The target is an EF-hand domain-containing protein.

Target sequence: MIKGRLKNGFDIILQDEAVDDFEVFEALCDLEGDDADMKQILFIYRRLLGKEQYEALKAYLTEKDGRISLTEMMEILEEILGMSNETKNS

Starting binder sequence: DEEELEEILEELDEIEEELEEQDEEMSPETVERIARRANKVLKRLAKFLKRRTVMALRVLFLFVKGSKNREIHLVFIRKLKRAARRAQ

A model of the two together, with the target as the first chain:
Amino acid sequence: MIKGRLKNGFDIILQDEAVDDFEVFEALCDLEGDDADMKQILFIYRRLLGKEQYEALKAYLTEKDGRISLTEMMEILEEILGMSNETKNS
Amino acid sequence: DEEELEEILEELDEIEEELEEQDEEMSPETVERIARRANKVLKRLAKFLKRRTVMALRVLFLFVKGSKNREIHLVFIRKLKRAARRAQ
């Protein structure tokens, strides 16, 4: 279990198996391609956070900004995956 | 410029060759060393890539750097090579 807080103040809990998930890896590989779309990002988020946390995060972002951009979702994903690397060393 | 991209491709070839020599499950020390080399190359390459491509590669790198699986690192290095070739 990996716990962290995003820069925007939202608390995240990651399961150890989520950061070692091959389907997450495959989806991340697809993000680099020209055909990357919002479905791939949604799949990755749901796989990493679970449905309940993902829905809570979306609600949090919508309340603060009124809309959610693709760029913001990518920046937050970078924060989430950065948390897993910091915890491995502790 | 084209000269820097060629240097980047040469470094990526070297990292790929080193990875091919490793056991399929790499030691933590090897993982850290390979990840540091790859990260330095990604930072150099980023200047030549679209912002969204850089963001996608950085996210992928963060997943990859924590893995002991040699094959996952090889996939990442090959993606960096493709990105560098496209930038030429």

All structures and binding changes described here come from computational prediction, not from laboratory measurement.

The first mutant, with glutamine in place of Arg58 in the binder's third helix, is predicted to bind more weakly. Arginine forms a salt bridge with the target's Glu78, whereas the shorter, neutral glutamine only grazes it. Losing the charge pair is the likely cost, and the starting design remains the current lead.

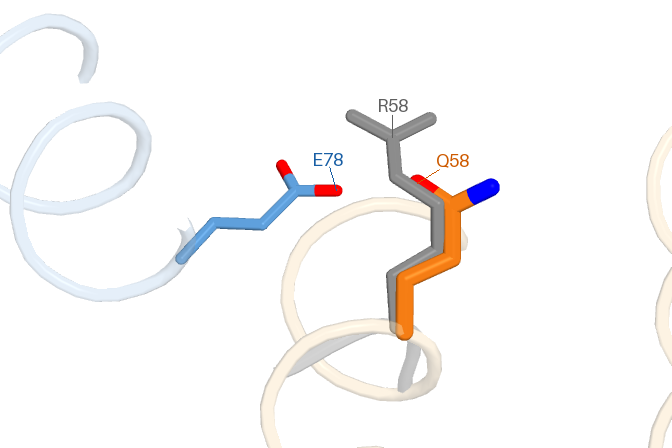
Glutamine in place of Arg58 near Glu78, with the old side chain gray, the new one orange and target residues blue. Here and below, any dashes link polar atoms that lie close in one sampled model; only those that persist from model to model count as bonds in the text.

Methionine in place of Ala56, on the same helix, is strongly disfavored by the calculation. It keeps alanine's contacts with the target's Leu31 and Glu32 and also reaches Met74, while the binder's Leu62 loses touch with the target's Leu81. A longer side chain here may disturb how the helix sits.

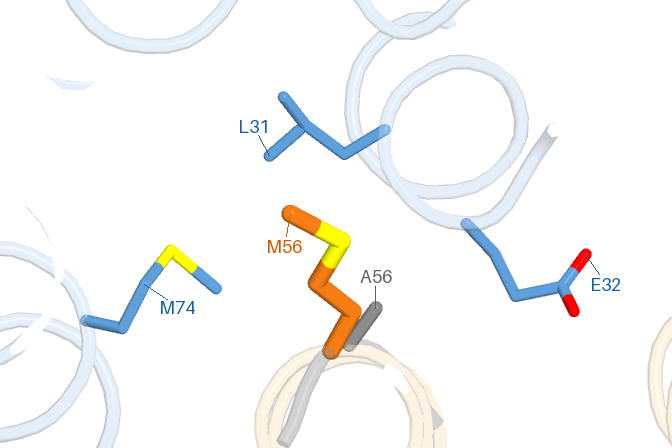
Methionine in place of Ala56, with the target's Leu31, Glu32 and Met74.

With phenylalanine in place of the binder's Leu60, also in the third helix, predicted affinity decreases sharply. Leucine nestles against the target's Phe25, Leu28 and Cys29, but the mutant cannot be placed reliably. The rigid ring may be too bulky for this hydrophobic patch.

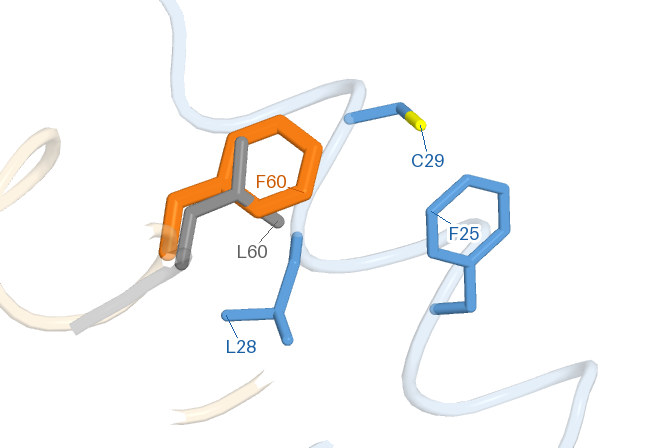
Phenylalanine in place of Leu60, with the target's Phe25, Leu28 and Cys29.

Aspartate in place of Gly66, in the loop after that helix, is predicted to be damaging. Glycine makes a backbone hydrogen bond to the target's Lys88, while aspartate only brushes Lys88 and Asn85. The loop may need glycine's backbone freedom more than an opposite charge beside the lysine.

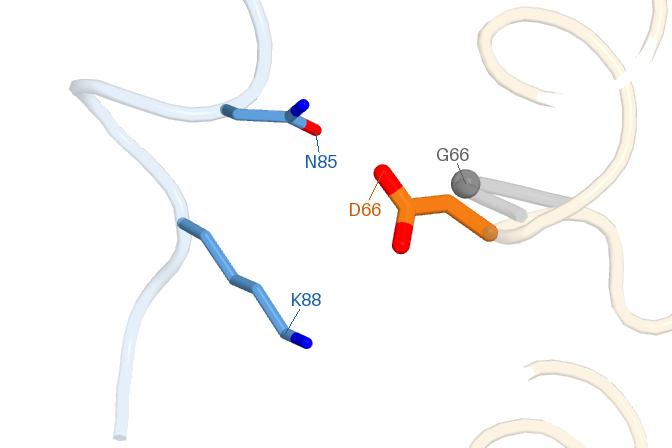
Aspartate in place of Gly66, with the target's Asn85 and Lys88.

Phenylalanine in place of Leu62, back in the third helix, makes predicted binding much weaker. Leucine lies against the target's Glu78 and Leu81, and its backbone hydrogen bonds to Asn85. The mutant's binding mode is uncertain, so a poor fit for the ring is only an inference.

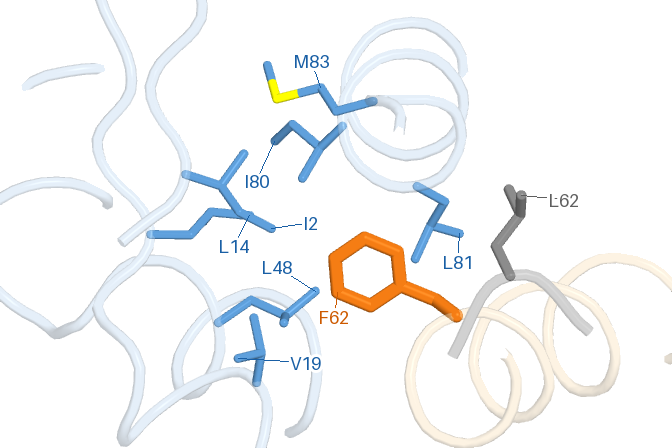
Phenylalanine in place of Leu62, with target residues including Val19, Leu48, Ile80 and Leu81.

The calculation disfavors valine in place of the binder's Leu60. Valine still meets the target's Leu28 and Cys29 but no longer reaches Phe25. Together with the phenylalanine result, this suggests a site closely matched to leucine's size and shape.

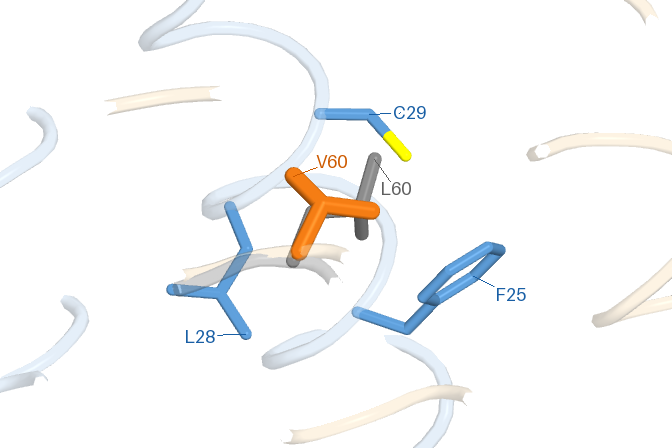
Valine in place of Leu60, with the target's Phe25, Leu28 and Cys29.

Alanine in place of Leu57 and glutamate in place of Leu60, both in the third helix, are together predicted to be very damaging. Leu57 normally rests against the target's Glu32, and Leu60 against the patch around Leu28, but this mutant yields no dependable complex. Burying a carboxylate is a plausible penalty, though the two changes cannot be separated.

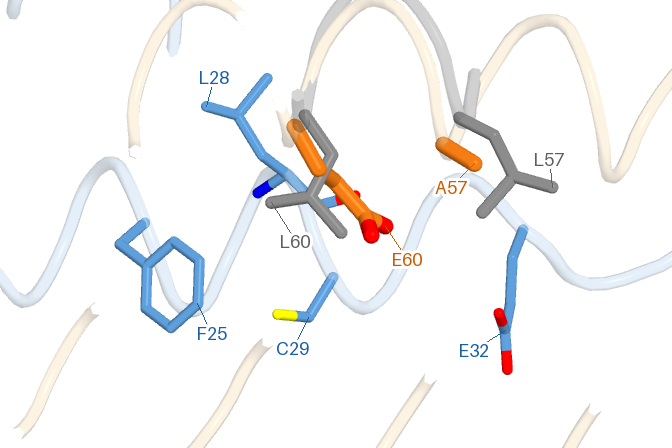
Alanine in place of Leu57 and glutamate in place of Leu60, with the target's Phe25, Leu28, Cys29 and Glu32.

Predicted affinity falls steeply with lysine in place of Leu62 and tyrosine in place of Val64 on the same helix. One change puts a charge where leucine meets the target's Leu81, and the other adds bulk where valine meets Phe25. The modelled arrangement is unreliable, and either could be responsible.

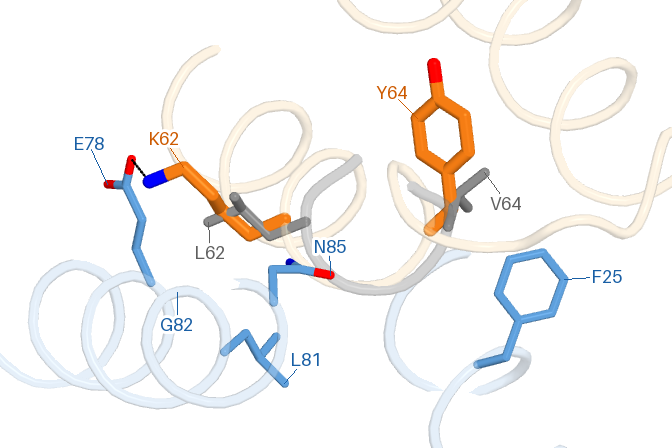
Lysine in place of Leu62 and tyrosine in place of Val64, with the target's Phe25, Glu78, Leu81 and Asn85.

A mutant combining glutamine in place of Arg58 with isoleucine in place of Leu62 is heavily disfavored. The salt bridge to the target's Glu78 disappears again, and isoleucine keeps Leu81 and Asn85 but loses Glu78. Since glutamine alone costs less, isoleucine probably adds to the damage, perhaps because it branches close to the backbone.

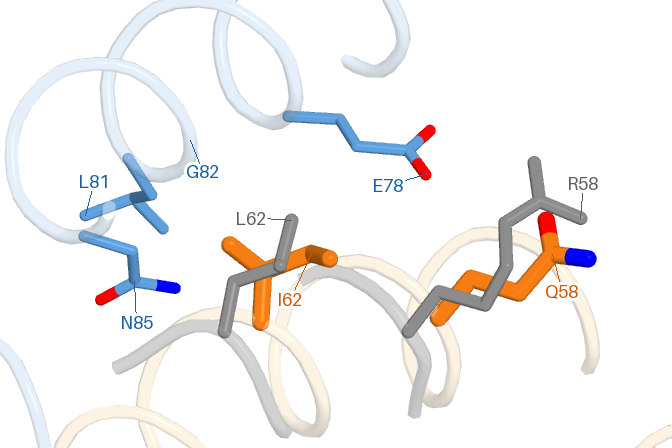
Glutamine in place of Arg58 and isoleucine in place of Leu62, with the target's Glu78, Leu81, Gly82 and Asn85.

Phenylalanine in place of Val59, in the third helix, is predicted to be advantageous. Valine touches the target's Leu77 and Glu78, and the ring extends this to Leu31 and Leu81. Filling that hydrophobic space apparently outweighs losses elsewhere, including the salt bridge from the binder's Arg51 to the target's Glu75. This mutant becomes the current lead.

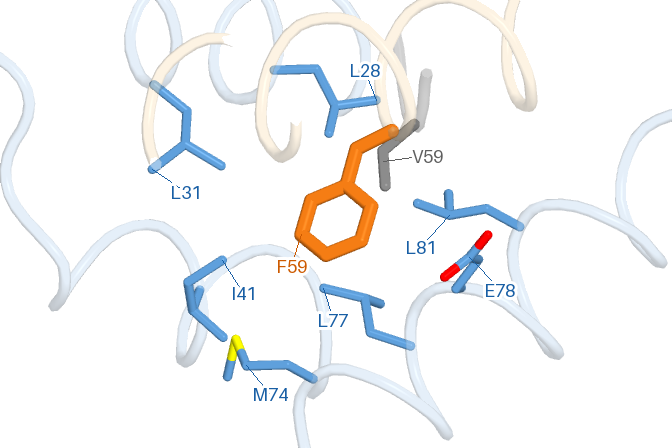
Phenylalanine in place of Val59, with target residues including Leu31, Leu77, Glu78 and Leu81.

Isoleucine in place of Phe63, one helical turn along, leaves predicted binding far weaker than the current lead's. The ring spans the target's Val19, Val24, Phe25, Leu28 and Leu81, whereas isoleucine retains only the leucines, and a backbone hydrogen bond to Asn85 is lost. This broad pocket seems to need an aromatic ring's reach.

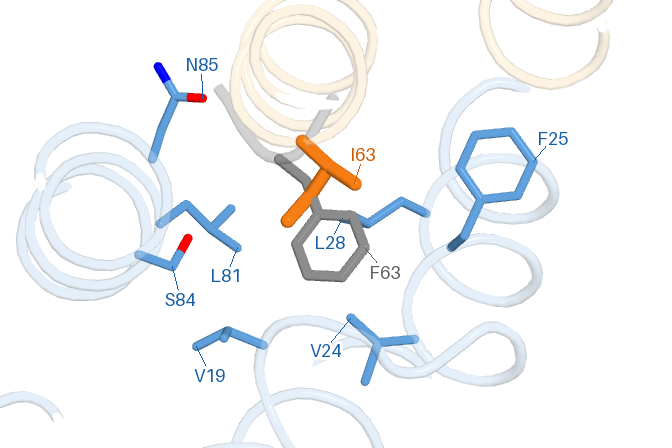
Isoleucine in place of Phe63, with target residues including Val19, Val24, Phe25, Leu28 and Leu81.

Aspartate in place of Asn39, in the second helix, together with arginine in place of Met55, in the third, is predicted to be tolerated, with essentially no change. Binder position 39 makes no lasting contact either way. Arginine leans on the target's Met74 as methionine does, presumably through its long aliphatic stem. Neither change is kept.

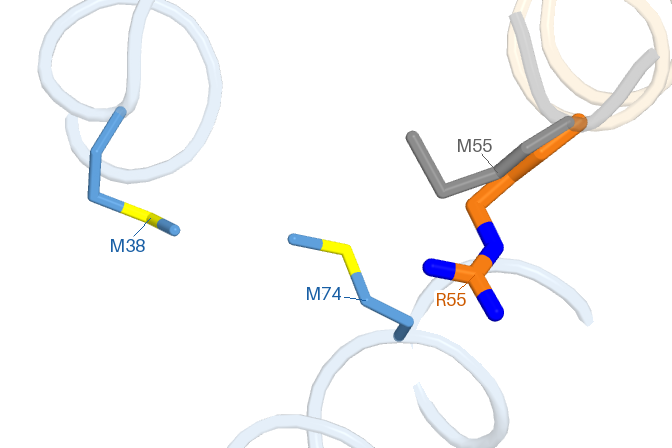
Arginine in place of Met55, with the target's Met38 and Met74.

With aspartate in place of Thr53, in the third helix, predicted affinity increases. Threonine scarcely meets the target's Glu32, while aspartate sits against it and hydrogen bonds to the backbone of Gly33. The binder's Arg52 also gains contact with the target's Met38, and its Arg86 pairs with Glu32. These gains seem to outweigh having like charges close together, and the change joins the current lead.

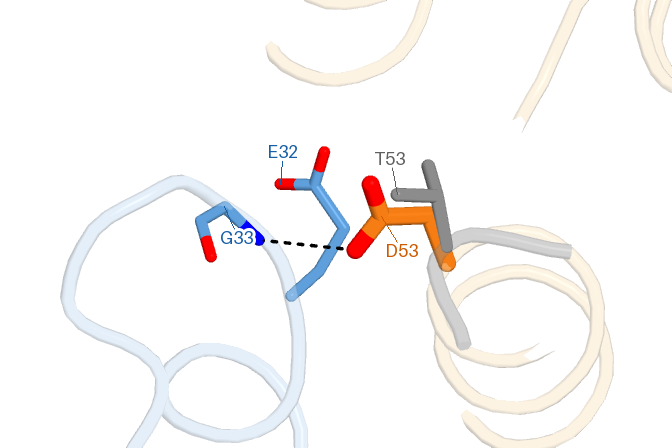
Aspartate in place of Thr53, with the target's Glu32 and Gly33.

Leucine in place of Glu25, in a binder loop, combined with isoleucine in place of Leu62, is predicted to be severely damaging. The loop loses its hydrogen bond to the target's Ser90. Isoleucine keeps Glu78 and Leu81 and adds a backbone bond to Asn85, but the binder's Phe63 slips away from Leu81. Isoleucine again comes under suspicion, although it is never tested alone.

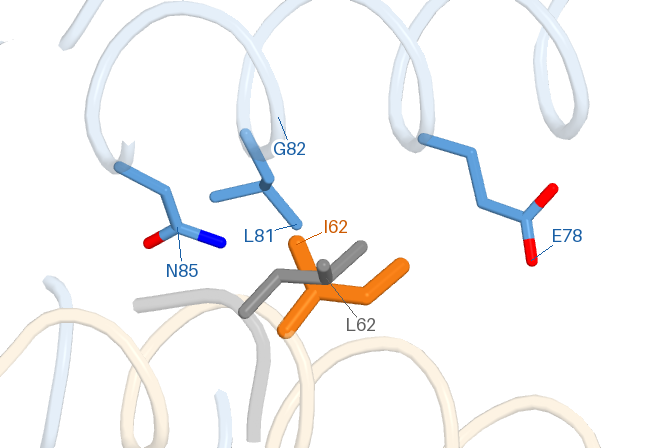
Isoleucine in place of Leu62, with the target's Glu78, Leu81, Gly82 and Asn85.

Threonine in place of Val75, in the binder's fourth helix, leaves predicted affinity about the same. These similarly shaped side chains both touch the target's Phe25, so the spot appears to accept a hydroxyl. The current lead keeps valine.

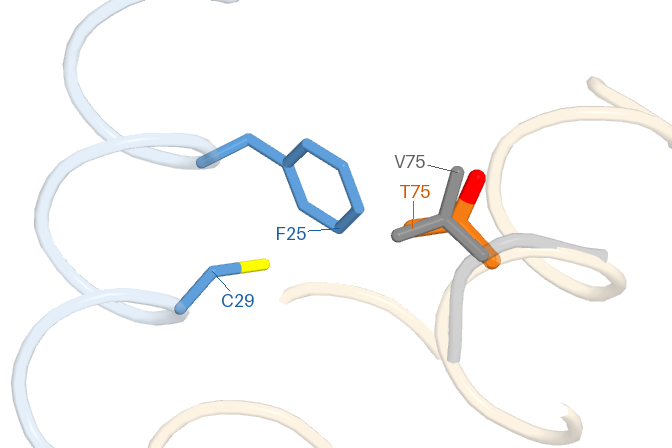
Threonine in place of Val75, with the target's Phe25 and Cys29.

The calculation strongly disfavors arginine in place of Ala56 paired with lysine in place of Arg58. Lysine preserves the salt bridge to the target's Glu78, and the new arginine adds a salt bridge to Asp37 and a hydrogen bond to Gly33's backbone. However, the binder's Arg52 leaves the target's Met38, and its Asp53 leaves Glu32. Crowding at position 56 would fit the methionine result, but lysine may contribute too.

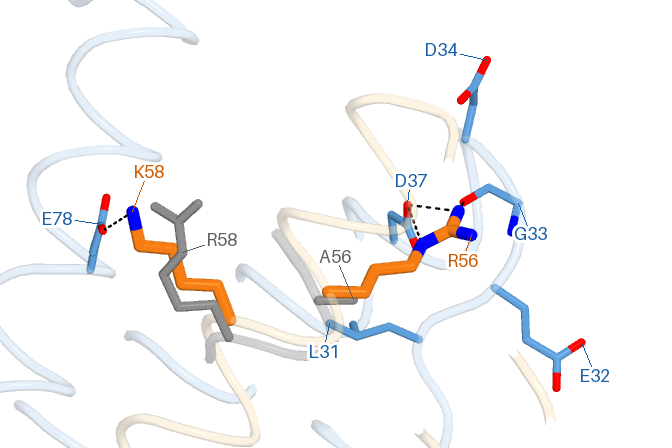
Arginine in place of Ala56 and lysine in place of Arg58, with target residues including Glu32, Gly33, Asp37 and Glu78.

Phenylalanine in place of Leu57 together with tyrosine in place of Phe63 gives stronger predicted binding. Binder position 57 still lies against the target's Glu32. Tyrosine preserves the ring's hydrophobic contacts and hydrogen bonds to the backbone of the target's Ala18 and Asp21, while its own backbone bonds to Lys88. The new hydroxyl is an appealing explanation, but neither change is tested separately. Both enter the current lead.

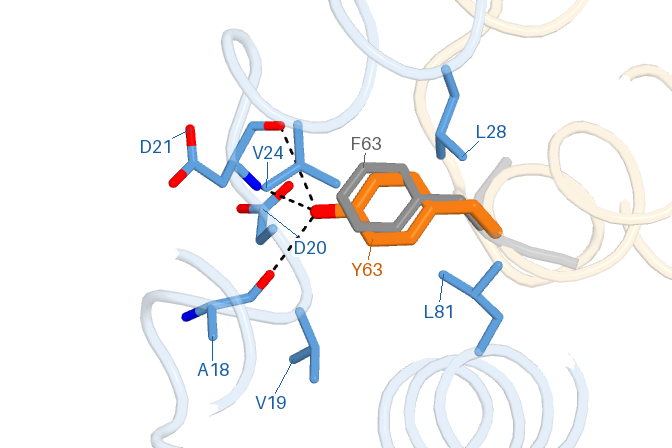
Tyrosine in place of Phe63, with target residues including Ala18, Val19, Asp21, Val24 and Leu28.

Predicted affinity decreases with tyrosine in place of the binder's Ala56. The ring touches the target's Leu31 but gives up Glu32, and the binder's Arg52 and Asp53 both lose their hydrogen bonds to the target's Gly33. Again, a larger residue seems to unsettle its neighbors, and alanine stays.

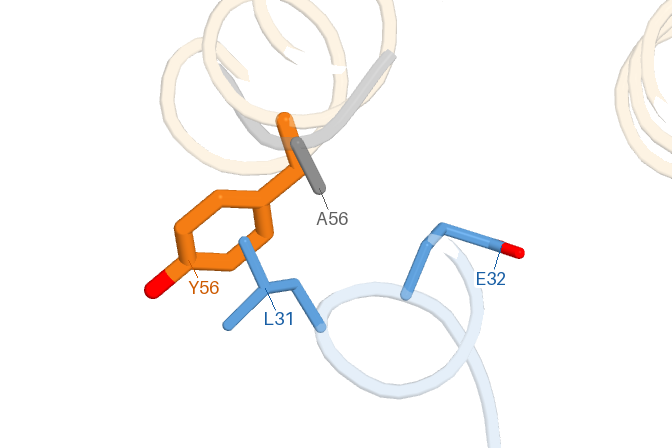
Tyrosine in place of Ala56, with the target's Leu31 and Glu32.

The best design overall carries aspartate in place of Thr53, phenylalanine in place of both Leu57 and Val59, and tyrosine in place of Phe63. Its predicted binding is much stronger than the starting design's, and its interface is modelled with confidence.

Final binder sequence: DEEELEEILEELDEIEEELEEQDEEMSPETVERIARRANKVLKRLAKFLKRRDVMAFRFLFLYVKGSKNREIHLVFIRKLKRAARRAQ

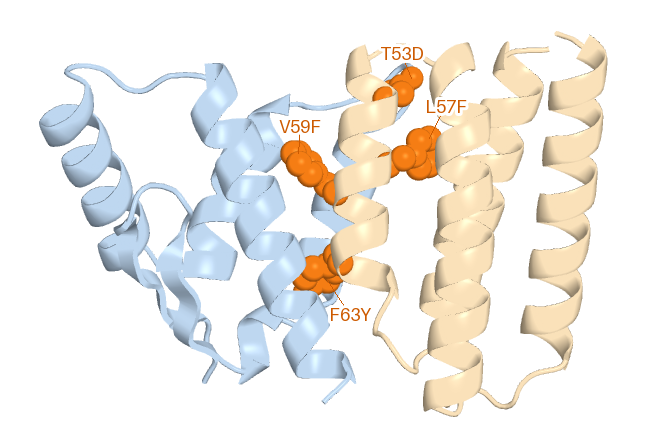
The final complex, with the target pale blue, the binder pale orange and side chains that differ from the start as orange spheres.

The predictions favor a binder whose third helix carries the interface, with hydrophobic side chains matched to each site. Position 59 benefits from phenylalanine reaching the target's Leu31, Leu77 and Leu81. Position 63 wants an aromatic ring against the target's Val19, Val24, Phe25 and Leu28, with tyrosine favored when accompanied by phenylalanine at 57. Leucine is preferred at binder positions 60 and 62.

Around this core, the calculation favors arginine at 58 for the target's Glu78, aspartate at 53 for the backbone of Gly33, a small alanine at 56 and glycine at 66. Binder positions 55 and 75 appear more forgiving. The changes it argues against are enlarging position 56, losing the ring at 63, removing the charge at 58, and putting rings, charges or beta-branched side chains at 60 or 62, though some of that evidence comes only from paired changes.